The starting design is an antibody Fv modelled against ADP-ribosylation factor-like protein 14.

Target: MGSLGSKNPQTKQAQVLLLGLDSAGKSTLLYKLKLAKDITTIPTIGFNVEMIELERNLSLTVWDVGGQEKMRTVWGCYCENTDGLVYVVDSTDKQRLEESQRQFEHILKNEHIKNVPVVLLANKQDMPGALTAEDITRMFKVKKLCSDRNWYVQPCCALTGEGLAQGFRKLTGFVKSHMKSRGDTLAFFKQN

Starting design: VH: QVQLQQSGAELARPGASVKLSCKASGYTFTSYDISWVKQRTGQGLEWIGENDPSHRLTYHNEKFRGKATLTADKSSSTAYVQLSSLTSEDSAVYFCARFGSYPSNGYWGQGTLVTVSA VL: DVLMTQTPLSLPVSLGDQASISCRSSQSFLDILLLPSLEWYLQKPGQSPKLLIYKASNRASGVPDRFSGSGSGTDFTLKISRVEAEDLGVYYCFQTGLLTFTFGGGTKLEIK

Predicted structure:
Amino acid sequence: MGSLGSKNPQTKQAQVLLLGLDSAGKSTLLYKLKLAKDITTIPTIGFNVEMIELERNLSLTVWDVGGQEKMRTVWGCYCENTDGLVYVVDSTDKQRLEESQRQFEHILKNEHIKNVPVVLLANKQDMPGALTAEDITRMFKVKKLCSDRNWYVQPCCALTGEGLAQGFRKLTGFVKSHMKSRGDTLAFFKQN
Amino acid sequence: QVQLQQSGAELARPGASVKLSCKASGYTFTSYDISWVKQRTGQGLEWIGENDPSHRLTYHNEKFRGKATLTADKSSSTAYVQLSSLTSEDSAVYFCARFGSYPSNGYWGQGTLVTVSA
Amino acid sequence: DVLMTQTPLSLPVSLGDQASISCRSSQSFLDILLLPSLEWYLQKPGQSPKLLIYKASNRASGVPDRFSGSGSGTDFTLKISRVEAEDLGVYYCFQTGLLTFTFGGGTKLEIK
Repeated sequence: MGSLGSKNPQTKQAQVLLLGLDSAGKSTLLYKLKLAKDITTIPTIGFNVEMIELERNLSLTVWDVGGQEKMRTVWGCYCENTDGLVYVVDSTDKQRLEESQRQFEHILKNEHIKNVPVVLLANKQDMPGALTAEDITRMFKVKKLCSDRNWYVQPCCALTGEGLAQGFRKLTGFVKSHMKSRGDTLAFFKQN
Repeated sequence: QVQLQQSGAELARPGASVKLSCKASGYTFTSYDISWVKQRTGQGLEWIGENDPSHRLTYHNEKFRGKATLTADKSSSTAYVQLSSLTSEDSAVYFCARFGSYPSNGYWGQGTLVTVSA
Repeated sequence: DVLMTQTPLSLPVSLGDQASISCRSSQSFLDILLLPSLEWYLQKPGQSPKLLIYKASNRASGVPDRFSGSGSGTDFTLKISRVEAEDLGVYYCFQTGLLTFTFGGGTKLEIK
């Protein structure tokens, strides 16, 4: 009798956190992901976890960690084995950009996020007055805060989908490289 | 004006290697990936792969793994493809291109002819 | 692993005719947002390909409105409502929805 994961040796399981303020477009992205792919909802205490098969040989587990900043001391176990971080920013919401930056910086200080590759989605680029990806990079101190990892700031519009495929493709490549450098290959996911 | 200027034609012998260049201008080089595309005379287009000039990240068509090595030099805004162990099957025009970026675009170099003959 | 099959391989027309070119993929390549990342290119002899259509149905800048793209899932179509001499050449479909990209085999549009 085969092992639990022996039937799927080409399937790689990566764990990705999807973060950002609710108004930044995260809900629009999650809605589209739920419509597009086979999704397995995993019940957890206090959080939604979605497993999304992006391609035949690659699956993503996405944690919706909304605006629960007050609960971060209990999130450490959800950060374990995180292989990638996607952070969604509303490029037009200057009023909330400082709050969004604080959340971003706080997440990066988690020991389980160390060296984890990051893609910032600079969302709502279709709107007048949107800050550029370079502006967001500077404002979020990405070069400094992410100096230990691969990172990319992707201009996008979640409503139309422009830029999102490119951003996730970057993330996927970074995650594969990150897992390889740790020696974390299919063994973790196959043995689970 | 986005421009991708490719190096000149190459004539090579079987078993040799050749390195083709693609110099980018009119945009921030490190913000966009560069793809390479092969076209044999009278035949269709084949995507070889794509290289991220900032992150040493390369996406490969598996047919070309081991044949084509994609690199970039940020300081000169130049992308490269090195073709190894050349055979007559490698005789083709090779294009560099920038695909699928936001904002959407499809910019191509003028192509570089590689001829492999004894 | 994706195969992009174009039909027909050759399409002879008279000027002013409507032309229709098909592109079928061996599997879906919708991006994570259900958007088809399918492009259409025209290549004239001795030239680099030029983008006509992106995301299956959007015309690139400067492309005449006689060109239209449609389709979803695995089946896509490029239509030219009234063929002009400048439209002659080889048309390629191209998917960018997966980690690796794939061209179709090409369709030569030529005068009868």

Binder residues are marked VH or VL, and unmarked residues are the target's. Numbering is sequential along each chain. All structures and binding effects here are computed and await experimental testing.

VH Asp33 and VH Asp52 form salt bridges with Lys170, and VH Glu50 forms one with Arg169 on the same helix. VH His55 lies against Asn150 and Phe174, and VH Tyr102 against Pro155. The hydrophobic CDR-L1 loop covers a patch including Leu33, Leu164 and Phe168. Each mutant is made from the running best and compared with it.

## Mutant 1

What do VH S101N and VL L99E do together?

Result: Predicted affinity decreases. VH Ser101 only grazes Gln166, whereas VL Leu99 rests against Glu55, Arg169 and Thr172. The mutant cannot be placed reliably, so its contacts offer no explanation.

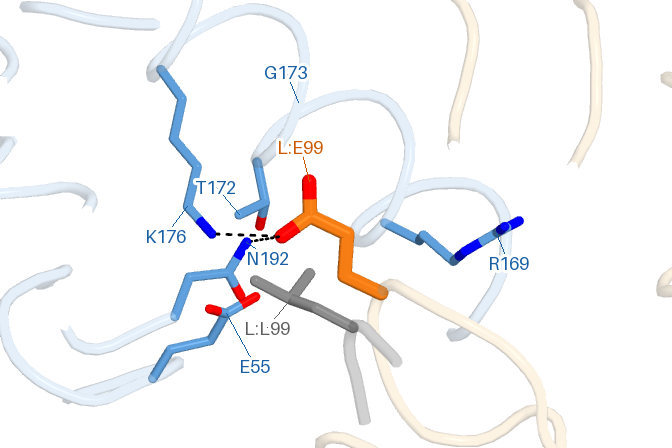
VL L99E near Glu55, Arg169 and Thr172, with the old side chain gray, the new one orange and target residues blue. Here and below, any dashes link polar atoms that lie close in one sampled model; some don't hold up in repeat predictions, and the text doesn't count them.

## Mutant 2

How does removing a hydroxyl with VH Y102F affect binding?

Result: The mutant is predicted to bind better and becomes the running best. Either CDR-H3 ring touches Gln125, Pro155 and Glu162, so the hydroxyl may cost more to bury than it returns. Elsewhere, VH Thr28 gains a hydrogen bond to Glu134.

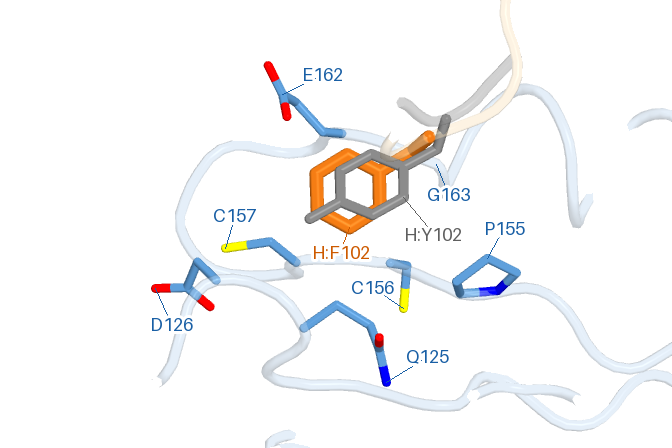
VH Y102F beside Gln125, Pro155 and Glu162.

## Mutant 3

What follows from VL L33F and VL L35I in CDR-L1?

Result: Predicted affinity increases, and both are kept. VL Leu33 touches only Leu164, while phenylalanine also reaches the target's Leu29, Lys32, Leu33, Ala165 and Phe168. VL position 35 stays against Gly161. Fuller coverage of this largely nonpolar patch probably helps, though neither mutation is tested alone.

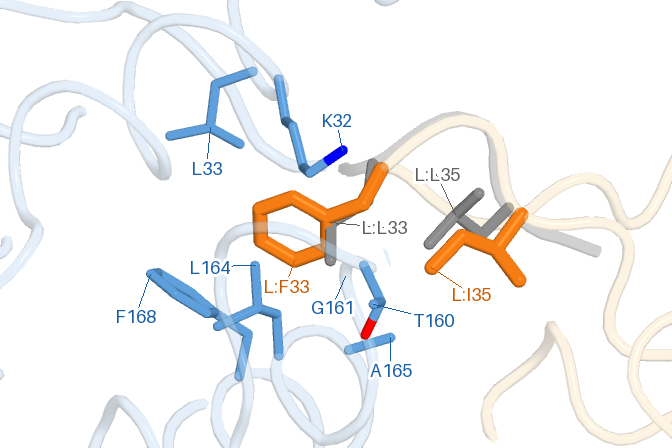
VL L33F and VL L35I with Gly161, Leu164 and Phe168.

## Mutant 4

How do VH R56G, VL I32L and VL S37Q fare?

Result: This combination is predicted to bind better and is carried forward. Unlike the serine, VL Gln37 reaches Ala165 and hydrogen-bonds to Gln166. VL Leu32 keeps Ile52 and Leu54 while trading Phe168 for Ala165, and VH position 56 has no lasting contact either way. The new hydrogen bond may contribute, but the effects cannot be separated.

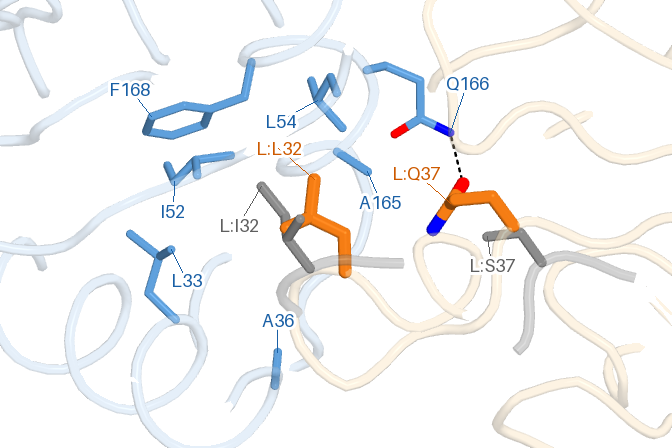
VL I32L and VL S37Q among Ile52, Leu54, Ala165 and Gln166.

## Mutant 5

What happens with VH F102I and VL L32V?

Result: Predicted affinity decreases sharply. VH Phe102 lies against Pro155, Cys156 and Glu162, whereas isoleucine merely brushes that area, suggesting a broad ring fits better. VL Val32 keeps Leu54 but exchanges Ile52 and Ala165 for the target's Leu33.

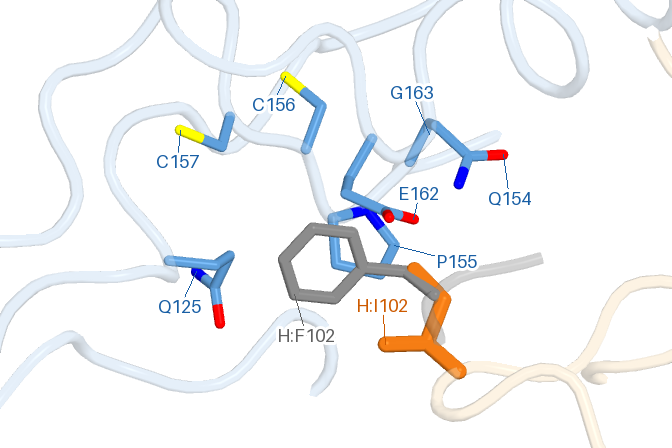
VH F102I near Pro155, Cys156 and Glu162.

## Mutant 6

What if VL L32V is paired with VH P103V?

Result: Predicted affinity is about unchanged, and the running best stays. VH Val103 adds contact with Pro155, while VL Val32 loses the leucine's packing. The effects may cancel, but the tolerated VL valine points toward VH F102I as the larger problem in mutant 5.

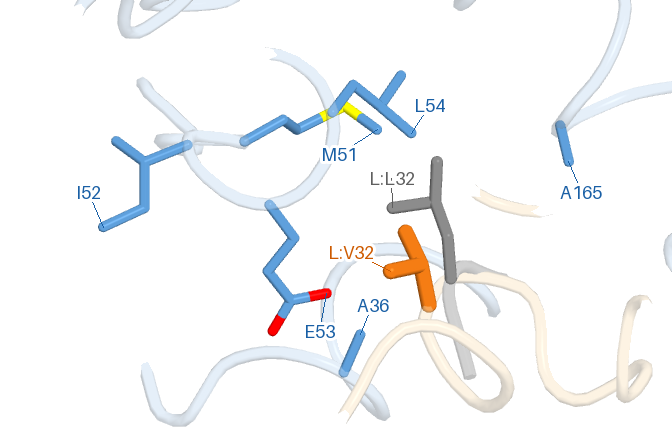
VL L32V with Ala36, Ile52 and Leu54.

## Mutant 7

How does the design respond to VH L57E and VH S101E?

Result: It is predicted to bind much worse. VH Glu57 keeps the leucine's contact with Phe174 and hydrogen-bonds to Asn150 and Ser177, while VH Glu101 gains bonds to Gly163 and Gln166. Neither finds a salt bridge, so stripping water from these charges may outweigh the added bonds.

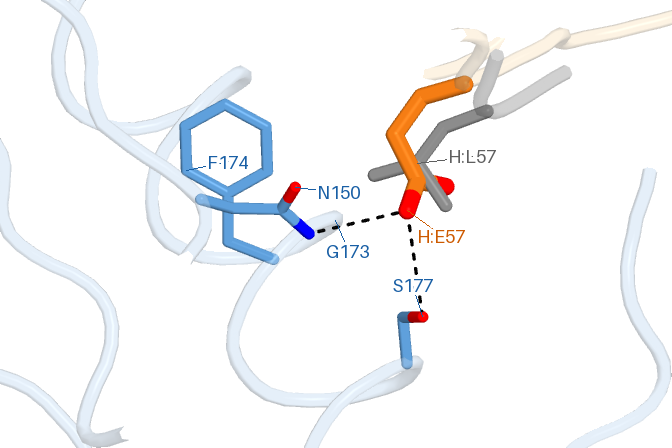
VH L57E beside Asn150, Phe174 and Ser177.

## Mutant 8

What does VH H55N do in CDR-H2?

Result: Predicted affinity decreases greatly. Histidine touches Asn150, Trp151 and Phe174 and hydrogen-bonds to Asn150 and the Trp151 backbone. The smaller asparagine holds only Asn150, so losing Trp151 and Phe174 is a plausible cause.

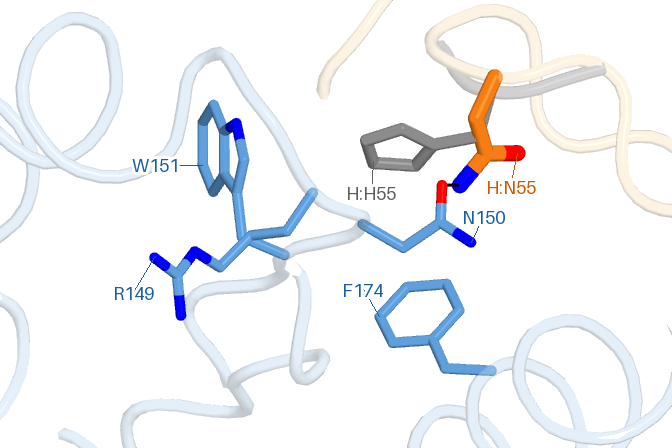
VH H55N with Asn150, Trp151 and Phe174.

## Mutant 9

How does VL L99E behave alone?

Result: The mutant is predicted to bind worse. This CDR-L3 position keeps its backbone hydrogen bond to Arg169 and gains a salt bridge with Lys176, but stops packing against Glu55, Arg169 and Thr172. The charge pair apparently fails to compensate, and nearby Glu55 may repel the glutamate.

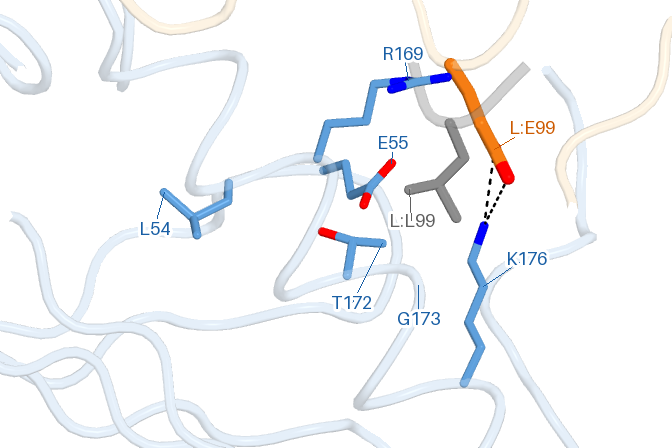
VL L99E among Glu55, Arg169, Thr172 and Lys176.

## Mutant 10

What comes of combining VH H55N, VH S104T, VL D31Y and VL L99Q?

Result: A large decrease in predicted affinity follows. VH Asn55 only skims Asn150 and Phe174, and VL Gln99 keeps the backbone bond to Arg169 without the leucine's packing. The other two new residues make no stable contact, so the two loosened sites are the likelier causes.

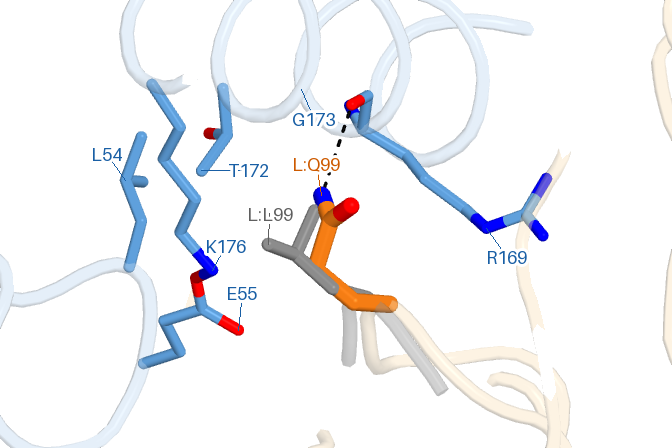
VL L99Q near Glu55, Arg169 and Thr172.

## Mutant 11

Do VH D52T, VH L57F and VL L99S alter binding?

Result: The mutant is predicted to bind about as well and is not kept. VH Thr52 replaces the Lys170 salt bridge with a hydrogen bond and touches Tyr152, while VH Glu50 picks up Lys170. VH Phe57 adds Asn150 and Gly173, but VL Ser99 loses the leucine's packing. Gains and losses may balance.

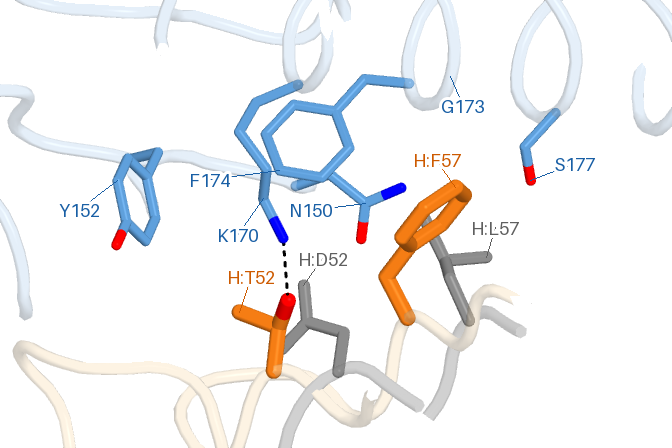
VH L57F and VH D52T with Tyr152, Lys170 and Phe174.

## Mutant 12

What is the effect of VH L57V with VL F29L, VL A60D and VL F101Y?

Result: The design is predicted to bind far worse. VH Val57 keeps Phe174 but loses Ser177, VL Tyr101 adds a hydrogen bond to Arg169, and the other two have no firm contact. These modest changes do not explain so large a drop.

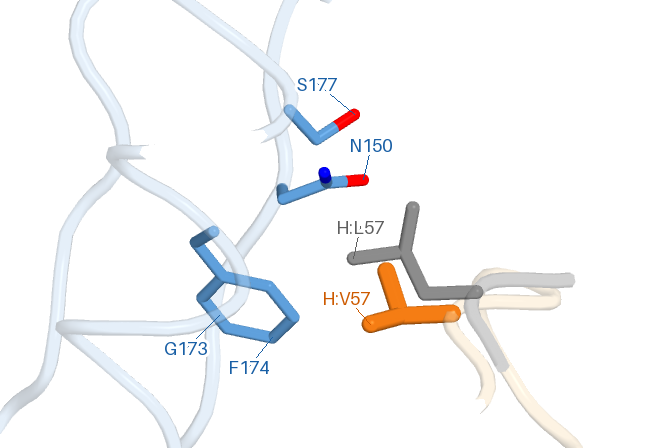
VH L57V beside Phe174 and Ser177.

## Mutant 13

What happens when VH E50W puts a large ring in CDR-H2?

Result: Predicted affinity decreases steeply. Glutamate pairs with Arg169, whereas tryptophan finds no lasting partner. The lost salt bridge probably matters, and the bulk may unsettle neighbours, since VL Leu98 also loses its backbone bond to Arg169.

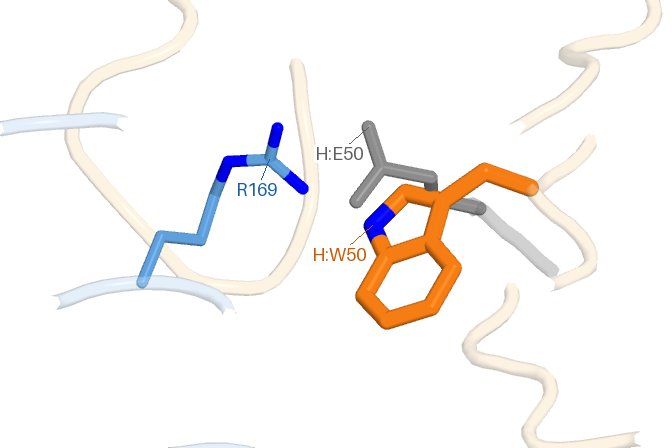
VH E50W near Arg169.

## Mutant 14

How do VH S54Q, VH H55N, VH L57V and VL T96N act together?

Result: Predicted affinity increases, and all four enter the running best. Unlike the serine, VH Gln54 lies against Trp151 and hydrogen-bonds to its backbone. VH Asn55 now preserves the histidine's Trp151 backbone bond and Phe174 contact. VH Val57 trades Ser177 for Gly173, and VL position 96 stays out of steady contact. Since VH H55N alone is unfavorable, its new neighbours probably help it fit.

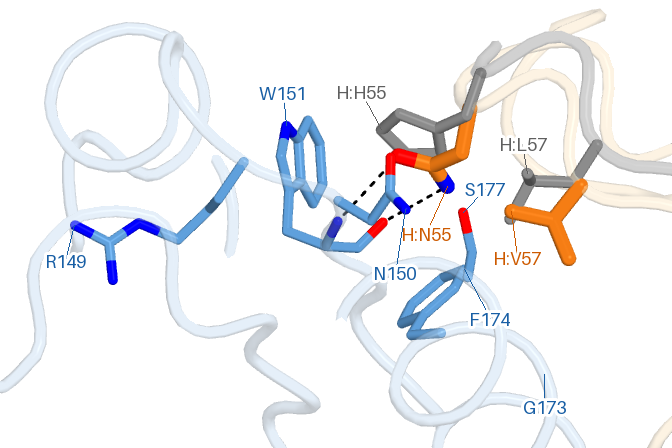
VH H55N and VH L57V with Asn150, Trp151, Gly173 and Phe174.

## Mutant 15

What do VL F33Y and VL L98I change?

Result: The mutant is predicted to bind much worse. VL Tyr33 hydrogen-bonds to the Ala158 backbone but leaves Ala165 and Phe168, and VL Ile98 loses a faint contact with Arg169. The binder shifts, and the salt bridge from VH Glu50 to Arg169 breaks. The hydroxyl may suit the nonpolar patch poorly.

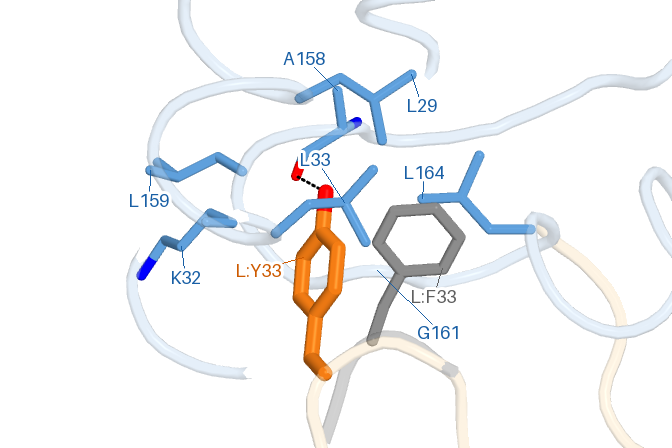
VL F33Y near Lys32, Ala158 and Leu164.

## Mutant 16

What if VL F33Y accompanies VH P103A?

Result: Predicted affinity decreases. Of the phenylalanine's partners, VL Tyr33 retains only Leu164 and Ala165, while VH Ala103 loses the proline's contact with Pro155. Tyrosine is again suspect, though it is not isolated.

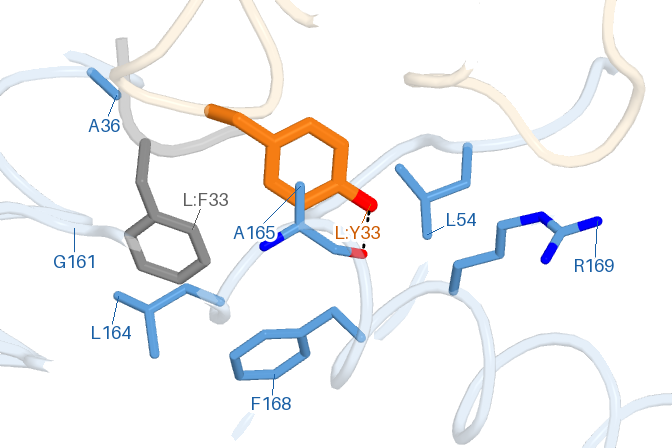
VL F33Y with Leu164, Ala165 and Phe168.

## Mutant 17

How does VL L99E fare alongside the remodelled CDR-H2?

Result: It is again predicted to bind worse. Glutamate trades packing against Glu55, Arg169 and Thr172 for a salt bridge with Lys176, apparently a poor exchange in this background too.

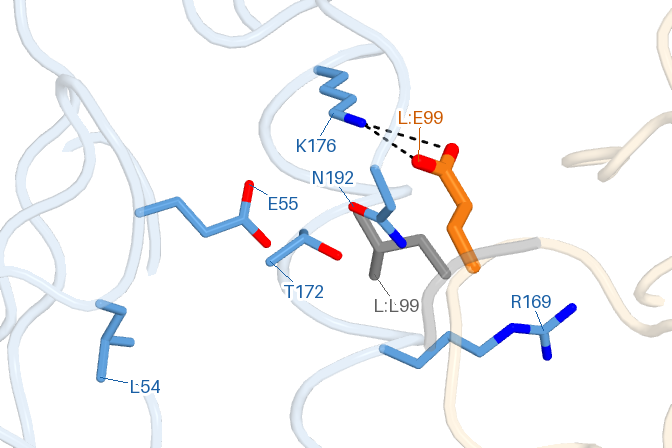
VL L99E beside Glu55, Arg169, Thr172 and Lys176.

## What the target wants

Mutant 14 is the overall best and is predicted to bind far better than the start, with a confidently modelled interface. It carries S54Q, H55N, R56G, L57V and Y102F in VH, and I32L, L33F, L35I, S37Q and T96N in VL.

Final design: VH: QVQLQQSGAELARPGASVKLSCKASGYTFTSYDISWVKQRTGQGLEWIGENDPQNGVTYHNEKFRGKATLTADKSSSTAYVQLSSLTSEDSAVYFCARFGSFPSNGYWGQGTLVTVSA VL: DVLMTQTPLSLPVSLGDQASISCRSSQSFLDLFLIPQLEWYLQKPGQSPKLLIYKASNRASGVPDRFSGSGSGTDFTLKISRVEAEDLGVYYCFQNGLLTFTFGGGTKLEIK

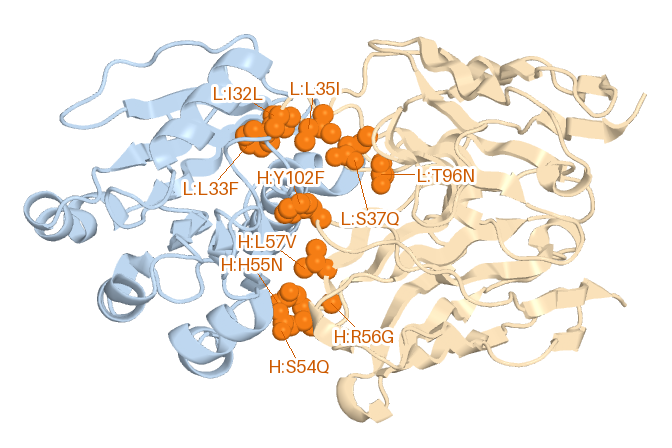
The final complex, with the target pale blue, the binder pale orange and side chains that differ from the start as orange spheres.

The predictions favor acidic residues facing Arg169 and Lys170, most clearly VH Glu50, accompanied by VH Asp33 and VH Asp52. Around these they favor nonpolar packing: phenylalanine at VH 102 against Pro155, phenylalanine at VL 33 against Leu164 and Phe168, leucine at VL 99, and a hydrophobic residue at VH 57 against Phe174. They also favor a hydrogen bond to the Trp151 backbone, from VH His55 or from VH Gln54 and VH Asn55 together.

The predictions argue against tryptophan at VH 50, glutamate at VL 99, a ring hydroxyl at VH 102 and VH H55N alone. Less certainly, because these come only in combinations, they disfavor tyrosine at VL 33, isoleucine at VH 102 and glutamates at VH 57 and VH 101. An added polar contact here is seldom predicted to repay lost packing.